Mutations in an antibody Fv directed at a DUF1659 domain-containing protein

The target was a DUF1659 domain-containing protein from Caballeronia hypogeia.

Target sequence: MNATITSHQTAANGDPELHVFTFQVDGDGVPRSQQVTVRTARVLARELDNRTALDALMRAIASAQPSDYDALVGTRYEDT

Starting Fv, numbered sequentially along each chain: VH: EVQLQESGPSLVKPSQTLSLTCSVTGVSVDLFYWNWIRKFPGNKFEYMGYIGYGDDIFYNPSLKSRISFTRDTSKNQFYLKLNSVTTEDTATYYCAILLATIWGAGTTVTVSS VL: DVVMTQSPVSLPVSLGDQASISCRSSQSLLNSNGDTKLHWFLQKPGQSPKLLIYKLSNRDSGVPDRFSGSGSGTDFTFKISRVEAEDLGVYFCFQSAQDLRTFGGGTKLEIK

Co-folded model of the target and the binder:
């Protein structure tokens, strides 16, 4: 599995938790594009056992400062 | 927000097949690992297994001959089938992402004639 | 199978007391990256399980600091420093070190 952050959308009300990341998942199936809020990424980053590239992607979103969100776009994560 | 909800029959007769649905919102059921857990009377939990990315499936060995998991991406649901039920299968059934704070509300199934 | 042995089965307390719950695993729950895959959750009647402590000692979001987890190897302890009425219910330890997740038998926290 490969996962790539493809976009970041700011929240209209300025709440960092409502910022939206779009990511693409590929590798073992049909390529899929998905969206998560930062809030959801923070929940999933705590819950995943580093089984897939998605664990690394969620942790990267969860640990980033809001000023660095745009810099995450284009980052690719792969299974280890 | 990610949400899960179980649905299915509340009463099943012995020897029949129990079929449950977990409806998922917020993320695709194709991604992550989706779990079934049941709780027996007397506060005993049993992990039933998972269906994950790329059809990575685990079944509890004690159930392996009777259990199967499937999913439907278009409905964003995943399913439990448990064959040949007995009264010992009476439990509350939950769907979940394990280690997430996200569990379904649970559905109670009674196996009785 | 990893057997999880939880004690006591019932723990009567007075409000304001410290509560201590023990959990023991038949195998080490430490994985290769240093995480201990031992978790604690509370279930109240008619409610979904609520995660309290994950990976040995980490409090979940919104969990008060009067809740703590500790231990090493195969011996684990969950503590409430000052029991409040909303803390009553059944507490479970749970391991995710193996695909076959297993649970402790539960500890009912109740007012004596």
């Amino acid at each position: 599995m490969n996962a790539t952050i493809t976009s970041h959308q700011t929240a209209a009300n300025g709440d960092p938790e409502l910022h939206v990341f779009t990511f693409q998942v590929d590798g073992d199936g049909v390529p899929r594009s998905q969206q998560v809020t930062v809030r959801t990424a923070r929940v999933l980053a705590r819950e995943l056992d580093n089984r897939t590239a998605l664990d690394a992607l969620m942790r990267a979103i969860a640990s980033a400062q809001p000023s660095d969100y745009d810099a995450l776009v284009g980052t690719r994560y792969e299974d280890t | 927000e990610v949400q899960l909800q179980e649905s299915g029959p509340s009463l099943v007769k012995p020897s029949q097949t129990l079929s449950l649905t977990c409806s998922v919102t917020g993320v695709s059921v194709d991604l992550f690992y989706w779990n079934w857990i049941r709780k027996f009377p007397g506060n005993k939990f049993e992990y039933m297994g998972y269906i994950g990315y790329g059809d990575d499936i685990f079944y509890n060995p004690s159930l392996k001959s009777r259990i199967s998991f499937t999913r439907d991406t278009s409905k964003n649901q995943f399913y439990l089938k448990l064959n040949s039920v007995t009264t010992e299968d009476t439990a509350t059934y939950y769907c979940a992402i394990l280690l997430a704070t996200i569990w379904g509300a649970g559905t109670t199934v009674t196996v009785s004639s | 199978d990893v057997v999880m042995t939880q004690s006591p089965v019932s723990l009567p307390v007075s409000l304001g007391d410290q509560a201590s719950i023990s959990c023991r695993s038949s195998q080490s729950l430490l994985n290769s990256n240093g995480d201990t895959k031992l978790h604690w959750f509370l279930q109240k009647p008619g409610q979904s399980p609520k995660l309290l402590i994950y990976k040995l000692s980490n409090r979940d979001s919104g969990v008060p600091d009067r809740f703590s987890g500790s231990g090493s190897g195969t011996d684990f302890t969950f503590k409430i420093s000052r029991v409040e009425a909303e803390d009553l219910g059944v507490y479970f330890c749970f391991q995710s070190a193996q695909d076959l997740r297993t649970f402790g038998g539960g500890t009912k926290l109740e007012i004596k």

All structures and binding effects described here were predicted by computation, not measured.

The heavy-chain Tyr33→Arg mutant, in CDR-H1, matched the starting sequence in silico. Tyrosine had only grazed the target, whereas arginine formed a salt bridge with target Asp49 but lay near target Arg51. Attraction and repulsion may have cancelled, and the parent sequence was kept.

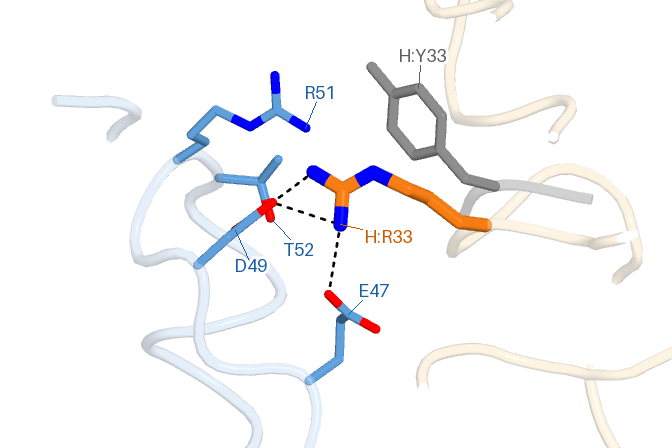
Heavy-chain Tyr33→Arg, with the old side chain in gray, the new one in orange and target Glu47, Asp49, Arg51 and Thr52 in blue. Only one of the repeated predictions is pictured each time, with dashes for its possible hydrogen bonds; the text counts only contacts that most of the models share.

Light-chain Asp60→Tyr, in CDR-L2, underperformed the parent sequence in silico. Tyrosine packed against target Arg46 but gave up aspartate's salt bridge to it, suggesting that charge mattered more here than bulk.

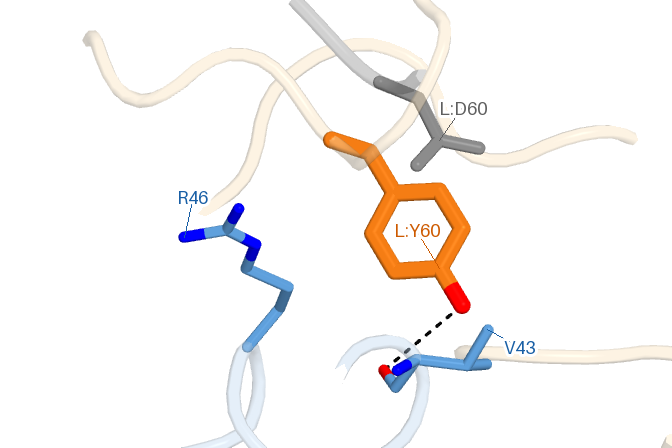
Light-chain Asp60→Tyr beside target Val43 and Arg46.

With heavy-chain Phe32→Tyr in CDR-H1 and Ala100→Arg in CDR-H3, the Fv was expected to be a far weaker binder. Phe32 had rested on the hydrophobic helical residues Leu44, Leu54 and Met58 of the target, while Ala100 had made little contact. The mutant could not be placed reliably, leaving the cause unresolved.

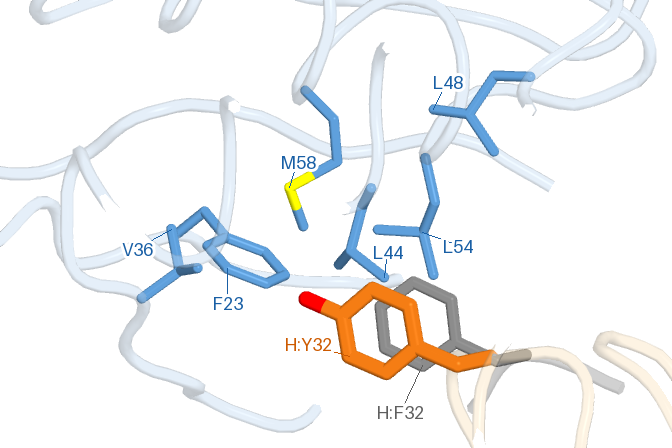
Heavy-chain Phe32→Tyr among target Leu44, Leu54 and Met58.

A mutant combining heavy-chain Leu31→Trp, Tyr33→Arg and Leu98→Asn with light-chain Lys55→Tyr outperformed the parent sequence in silico and replaced it. In CDR-H1, Trp31 kept leucine's contacts with target Val25, Gln34 and Leu54 and also reached Phe23 and Arg32, while Arg33 now paired with target Glu47 and hydrogen-bonded to Asn50. In CDR-H3, where leucine had hardly engaged, Asn98 packed on target Glu47 and hydrogen-bonded to Asn50 and the Leu44 backbone. Light-chain Tyr55 removed a positive charge near target Arg59, packed on Leu48 and bonded to its backbone. The individual contributions could not be separated.

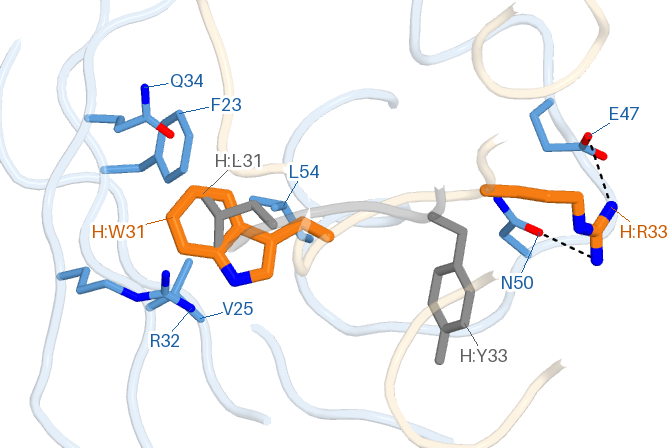
Heavy-chain Leu31→Trp and Tyr33→Arg with target Phe23, Val25, Arg32, Glu47 and Asn50.

Heavy-chain Trp31→Leu with Arg33→Thr underperformed by a wide margin in silico. Leucine fell short of target Phe23 and Arg32, and threonine made no lasting contact in place of the bonds to target Glu47 and Asn50. Heavy-chain Asn98 also lost its backbone hydrogen bond to the target.

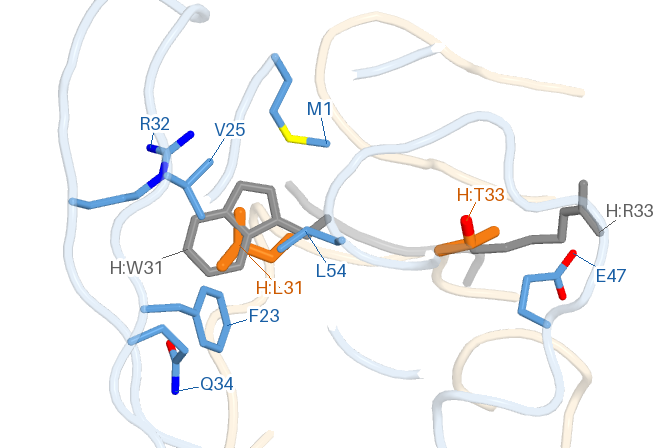
Heavy-chain Trp31→Leu and Arg33→Thr with target Phe23, Arg32 and Glu47.

The heavy-chain pair Gly26→Ser and Phe32→Leu, both in CDR-H1, was expected to be a much weaker binder. Position 26 had been marginal, and serine held no contact. Leu32 retained target Leu44 but not Leu54 or Met58, and the Fv shifted, drawing heavy-chain Trp31 off target Val25 and Arg32. Leucine may have been too small for this patch.

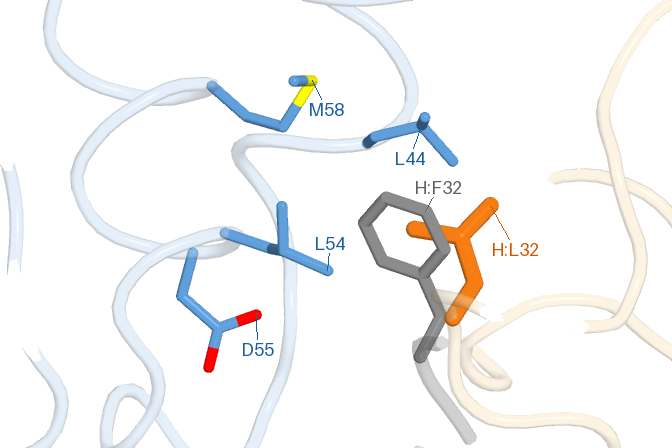
Heavy-chain Phe32→Leu near target Leu44, Leu54 and Met58.

Heavy-chain Ser28→Asn, Phe32→Tyr and Asn98→Phe, together with light-chain Tyr55→Phe, greatly underperformed in silico. Asn28 lost the hydrogen bonds to target Arg32 and Gln34, and Tyr32 kept only target Leu44. Phe98 packed on target Val43, Leu44 and Glu47, but neither new phenylalanine preserved its predecessor's hydrogen bonds. Heavy-chain Arg33 also lost its salt bridge, and the added packing apparently could not offset these losses.

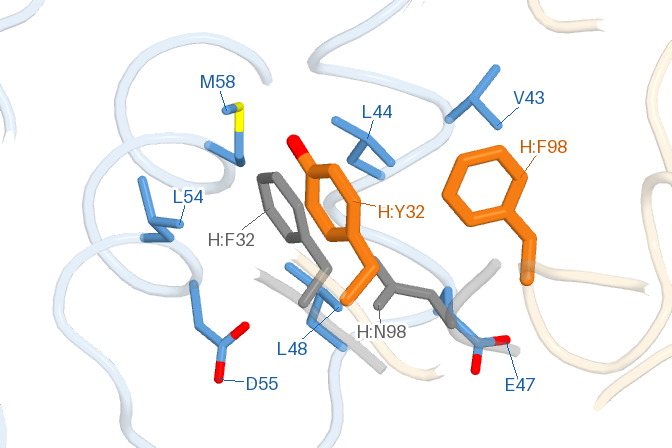
Heavy-chain Phe32→Tyr and Asn98→Phe with target Val43, Leu44, Glu47 and Leu54.

Combining heavy-chain Trp31→Leu and Asp55→Glu with light-chain Lys37→Met and Tyr55→Lys gave a mutant expected to be a weaker binder. Leu31 again covered less of the target's strands, and heavy-chain position 55 remained out of contact. In the light chain, Met37 gave up the CDR-L1 salt bridge to target Asp49. Lys55 bonded to the backbone of target Arg46 but left Leu48 and restored the like charge near Arg59.

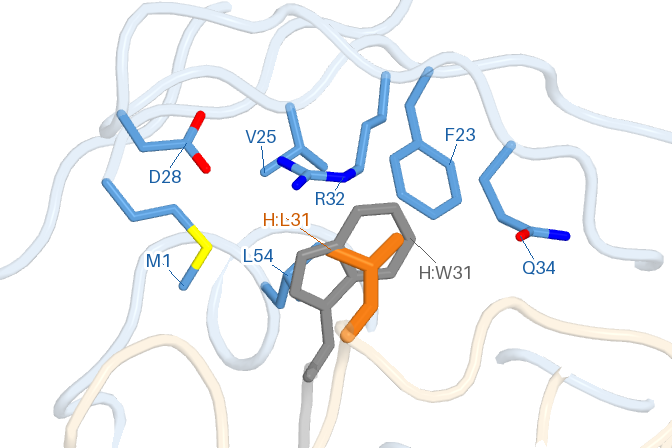
Heavy-chain Trp31→Leu beside target Phe23, Val25 and Arg32.

Heavy-chain Phe32→Arg alone underperformed severely in silico. No dependable binding geometry emerged, plausibly because a charged group suited target Leu44, Leu54 and Met58 poorly. Tyrosine and leucine had also accompanied large losses here, pointing to a need for a nonpolar ring.

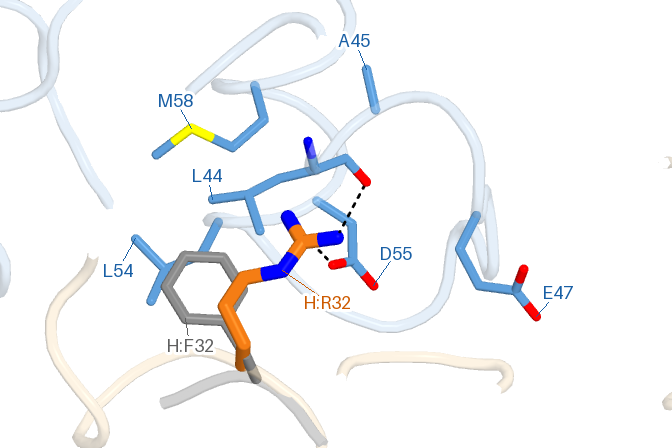
Heavy-chain Phe32→Arg near target Leu44, Leu54 and Met58.

Heavy-chain Thr101→Asp, in CDR-H3, was expected to be a stronger binder and became the parent sequence. Threonine had merely packed on target Arg46, whereas aspartate formed a salt bridge with it and packed on Val43. Light-chain Tyr55 also gained a bond to the Arg46 backbone. As at light-chain position 60, an acid seemed to suit this arginine.

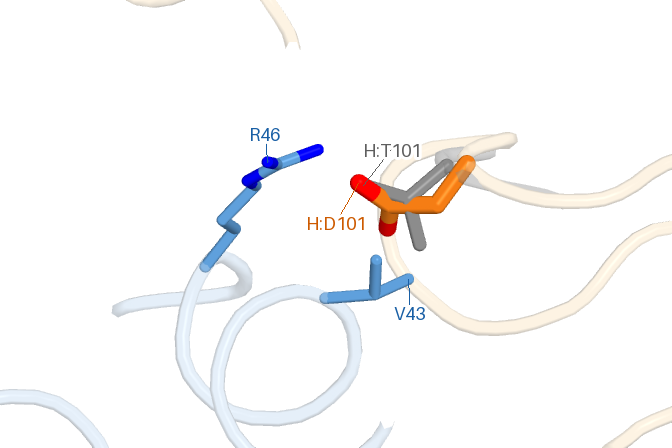
Heavy-chain Thr101→Asp beside target Val43 and Arg46.

The mutant carrying heavy-chain Trp31→Leu and Arg33→Phe substantially underperformed in silico. Leucine again missed target Phe23 and Arg32, and phenylalanine offered nothing in place of the salt bridge to target Glu47. Hydrogen bonds from heavy-chain Ser28 and Asn98 also disappeared, so the disruption extended beyond the mutated sites.

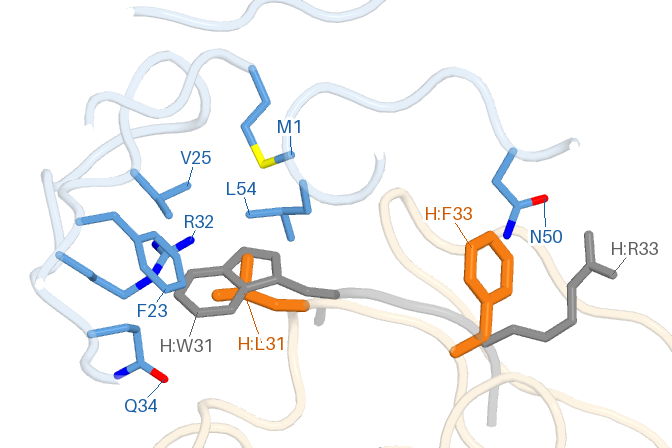
Heavy-chain Trp31→Leu and Arg33→Phe with target Phe23, Arg32 and Asn50.

Heavy-chain Asp30→Trp, Trp31→Phe and Leu99→His, with the light-chain framework mutation Tyr54→Glu, produced an Fv expected to be a far weaker binder. The mutations removed Asp30's salt bridge to target Arg32, shrank the ring at position 31 and replaced a tyrosine that had packed on target Arg46. Leu99 had been peripheral. The mutant's placement was too uncertain to reveal new contacts.

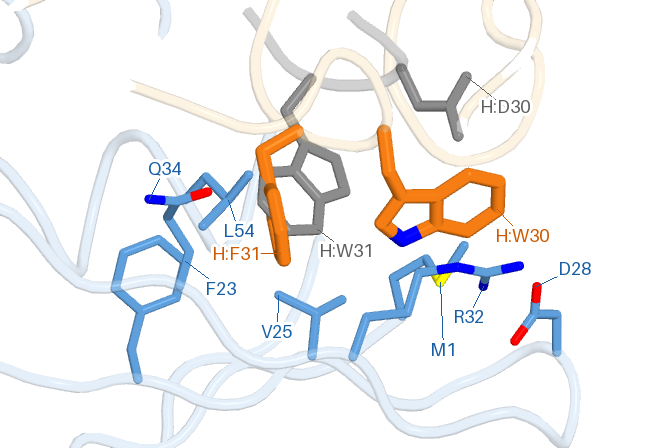
Heavy-chain Asp30→Trp and Trp31→Phe near target Phe23, Val25 and Arg32.

Light-chain Tyr55→Leu, in CDR-L2, underperformed in silico. Leucine still packed on target Leu48 but could not hydrogen-bond to the backbone of Arg46 or Leu48, and heavy-chain Asn98 lost its bond to target Asn50. Hydrophobic contact alone thus appeared insufficient.

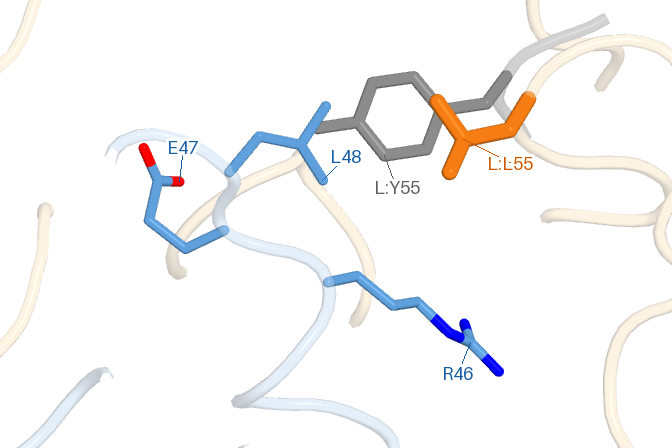
Light-chain Tyr55→Leu beside target Arg46 and Leu48.

The heavy-chain combination of Val27→Tyr, Phe32→Glu, Tyr53→Ile and Asn98→Arg was expected to be a much weaker binder. Tyr27 reached target Leu44 and Met58, which valine had scarcely approached, and Arg98 kept the Leu44 backbone bond while trading target Glu47 and Asn50 for a salt bridge to Asp55. However, Glu32 replaced hydrophobic packing with a negative charge near that same aspartate. In CDR-H2, Ile53 largely lost tyrosine's contacts with target Met1, Asp28 and Thr52.

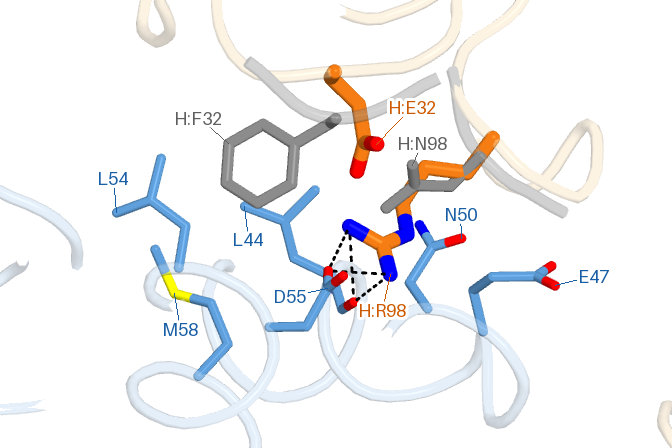
Heavy-chain Phe32→Glu and Asn98→Arg with target Leu44, Asn50, Asp55 and Met58.

Light-chain Asp35→Leu, in CDR-L1, performed on a par with the parent sequence in silico and was not retained. Both side chains only brushed target Leu48, probably too lightly for their chemistry to matter.

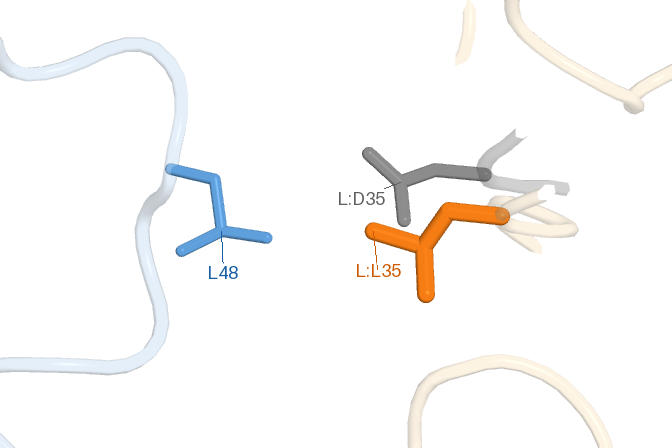
Light-chain Asp35→Leu near target Leu48.

Heavy-chain Ala100→Leu with Ile102→Trp, both in CDR-H3, outperformed the parent sequence in silico and was carried forward. Tryptophan extended isoleucine's packing on target Val43 to Thr40 on the same helix. Neither residue at position 100 made steady contact, so the larger ring was the likelier contributor, although it was not tested alone.

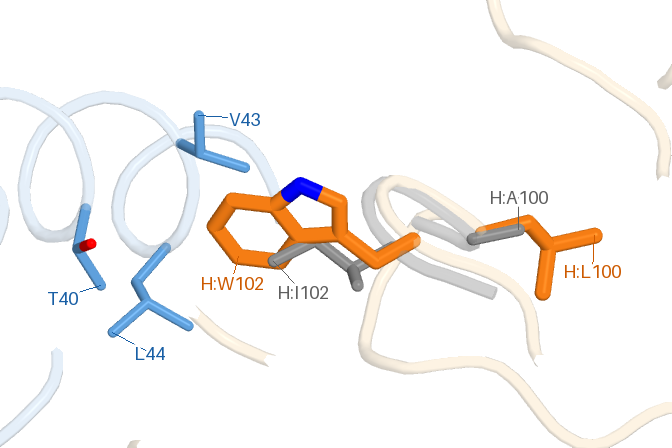
Heavy-chain Ala100→Leu and Ile102→Trp with target Thr40, Val43 and Leu44.

Heavy-chain Tyr53→Lys underperformed heavily in silico. Lysine kept target Met1 and gained a salt bridge to Asp79, but lost tyrosine's packing on Asp28 and Thr52 and its hydrogen bond to Asp28. Heavy-chain Ser28 and Arg33 also lost bonds to the target. Together with the isoleucine mutant, this suggested that the tyrosine helped seat the neighbouring CDR-H1.

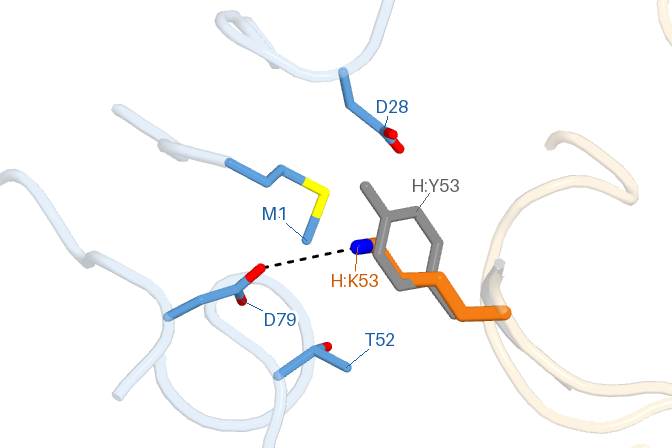
Heavy-chain Tyr53→Lys with target Met1, Asp28, Thr52 and Asp79.

The best design carried heavy-chain Leu31→Trp, Tyr33→Arg, Leu98→Asn, Ala100→Leu, Thr101→Asp and Ile102→Trp, plus light-chain Lys55→Tyr. It was expected to be a far stronger binder than the starting Fv, with a confidently predicted interface.

Final sequence: VH: EVQLQESGPSLVKPSQTLSLTCSVTGVSVDWFRWNWIRKFPGNKFEYMGYIGYGDDIFYNPSLKSRISFTRDTSKNQFYLKLNSVTTEDTATYYCAINLLDWWGAGTTVTVSS VL: DVVMTQSPVSLPVSLGDQASISCRSSQSLLNSNGDTKLHWFLQKPGQSPKLLIYYLSNRDSGVPDRFSGSGSGTDFTFKISRVEAEDLGVYFCFQSAQDLRTFGGGTKLEIK

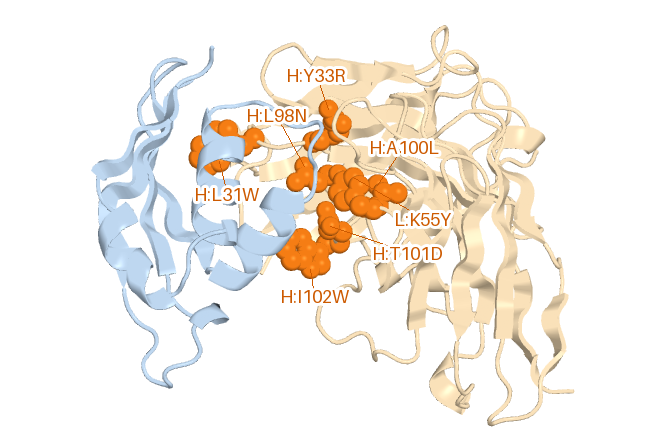
The final complex, with the target in pale blue, the binder in pale orange and side chains that differ from the start as orange spheres.

Overall, the predictions favored large aromatic residues in the heavy chain: Trp31 across the target's strands at Phe23 and Val25, Phe32 on target Leu44, Leu54 and Met58, Tyr53 on target Met1, Asp28 and Thr52, and probably Trp102 on target Thr40 and Val43. Around these, they favored acids facing target arginines, with heavy-chain Asp101 and light-chain Asp60 at Arg46, and heavy-chain Asp30 at Arg32. The target's acidic loop was best met by heavy-chain Arg33 at Glu47 and light-chain Lys37 at Asp49, with heavy-chain Asn98 and light-chain Tyr55 hydrogen-bonding to nearby backbone. Support for heavy-chain positions 30, 31, 33 and 98 and light-chain position 37 came from combined mutations.

The predictions disfavored every replacement tried for heavy-chain Phe32 or Tyr53, smaller residues at heavy-chain position 31, and exchanging an established salt bridge or hydrogen bond for packing alone. A new salt bridge was not enough when it came with a nearby like charge or cost an aromatic contact.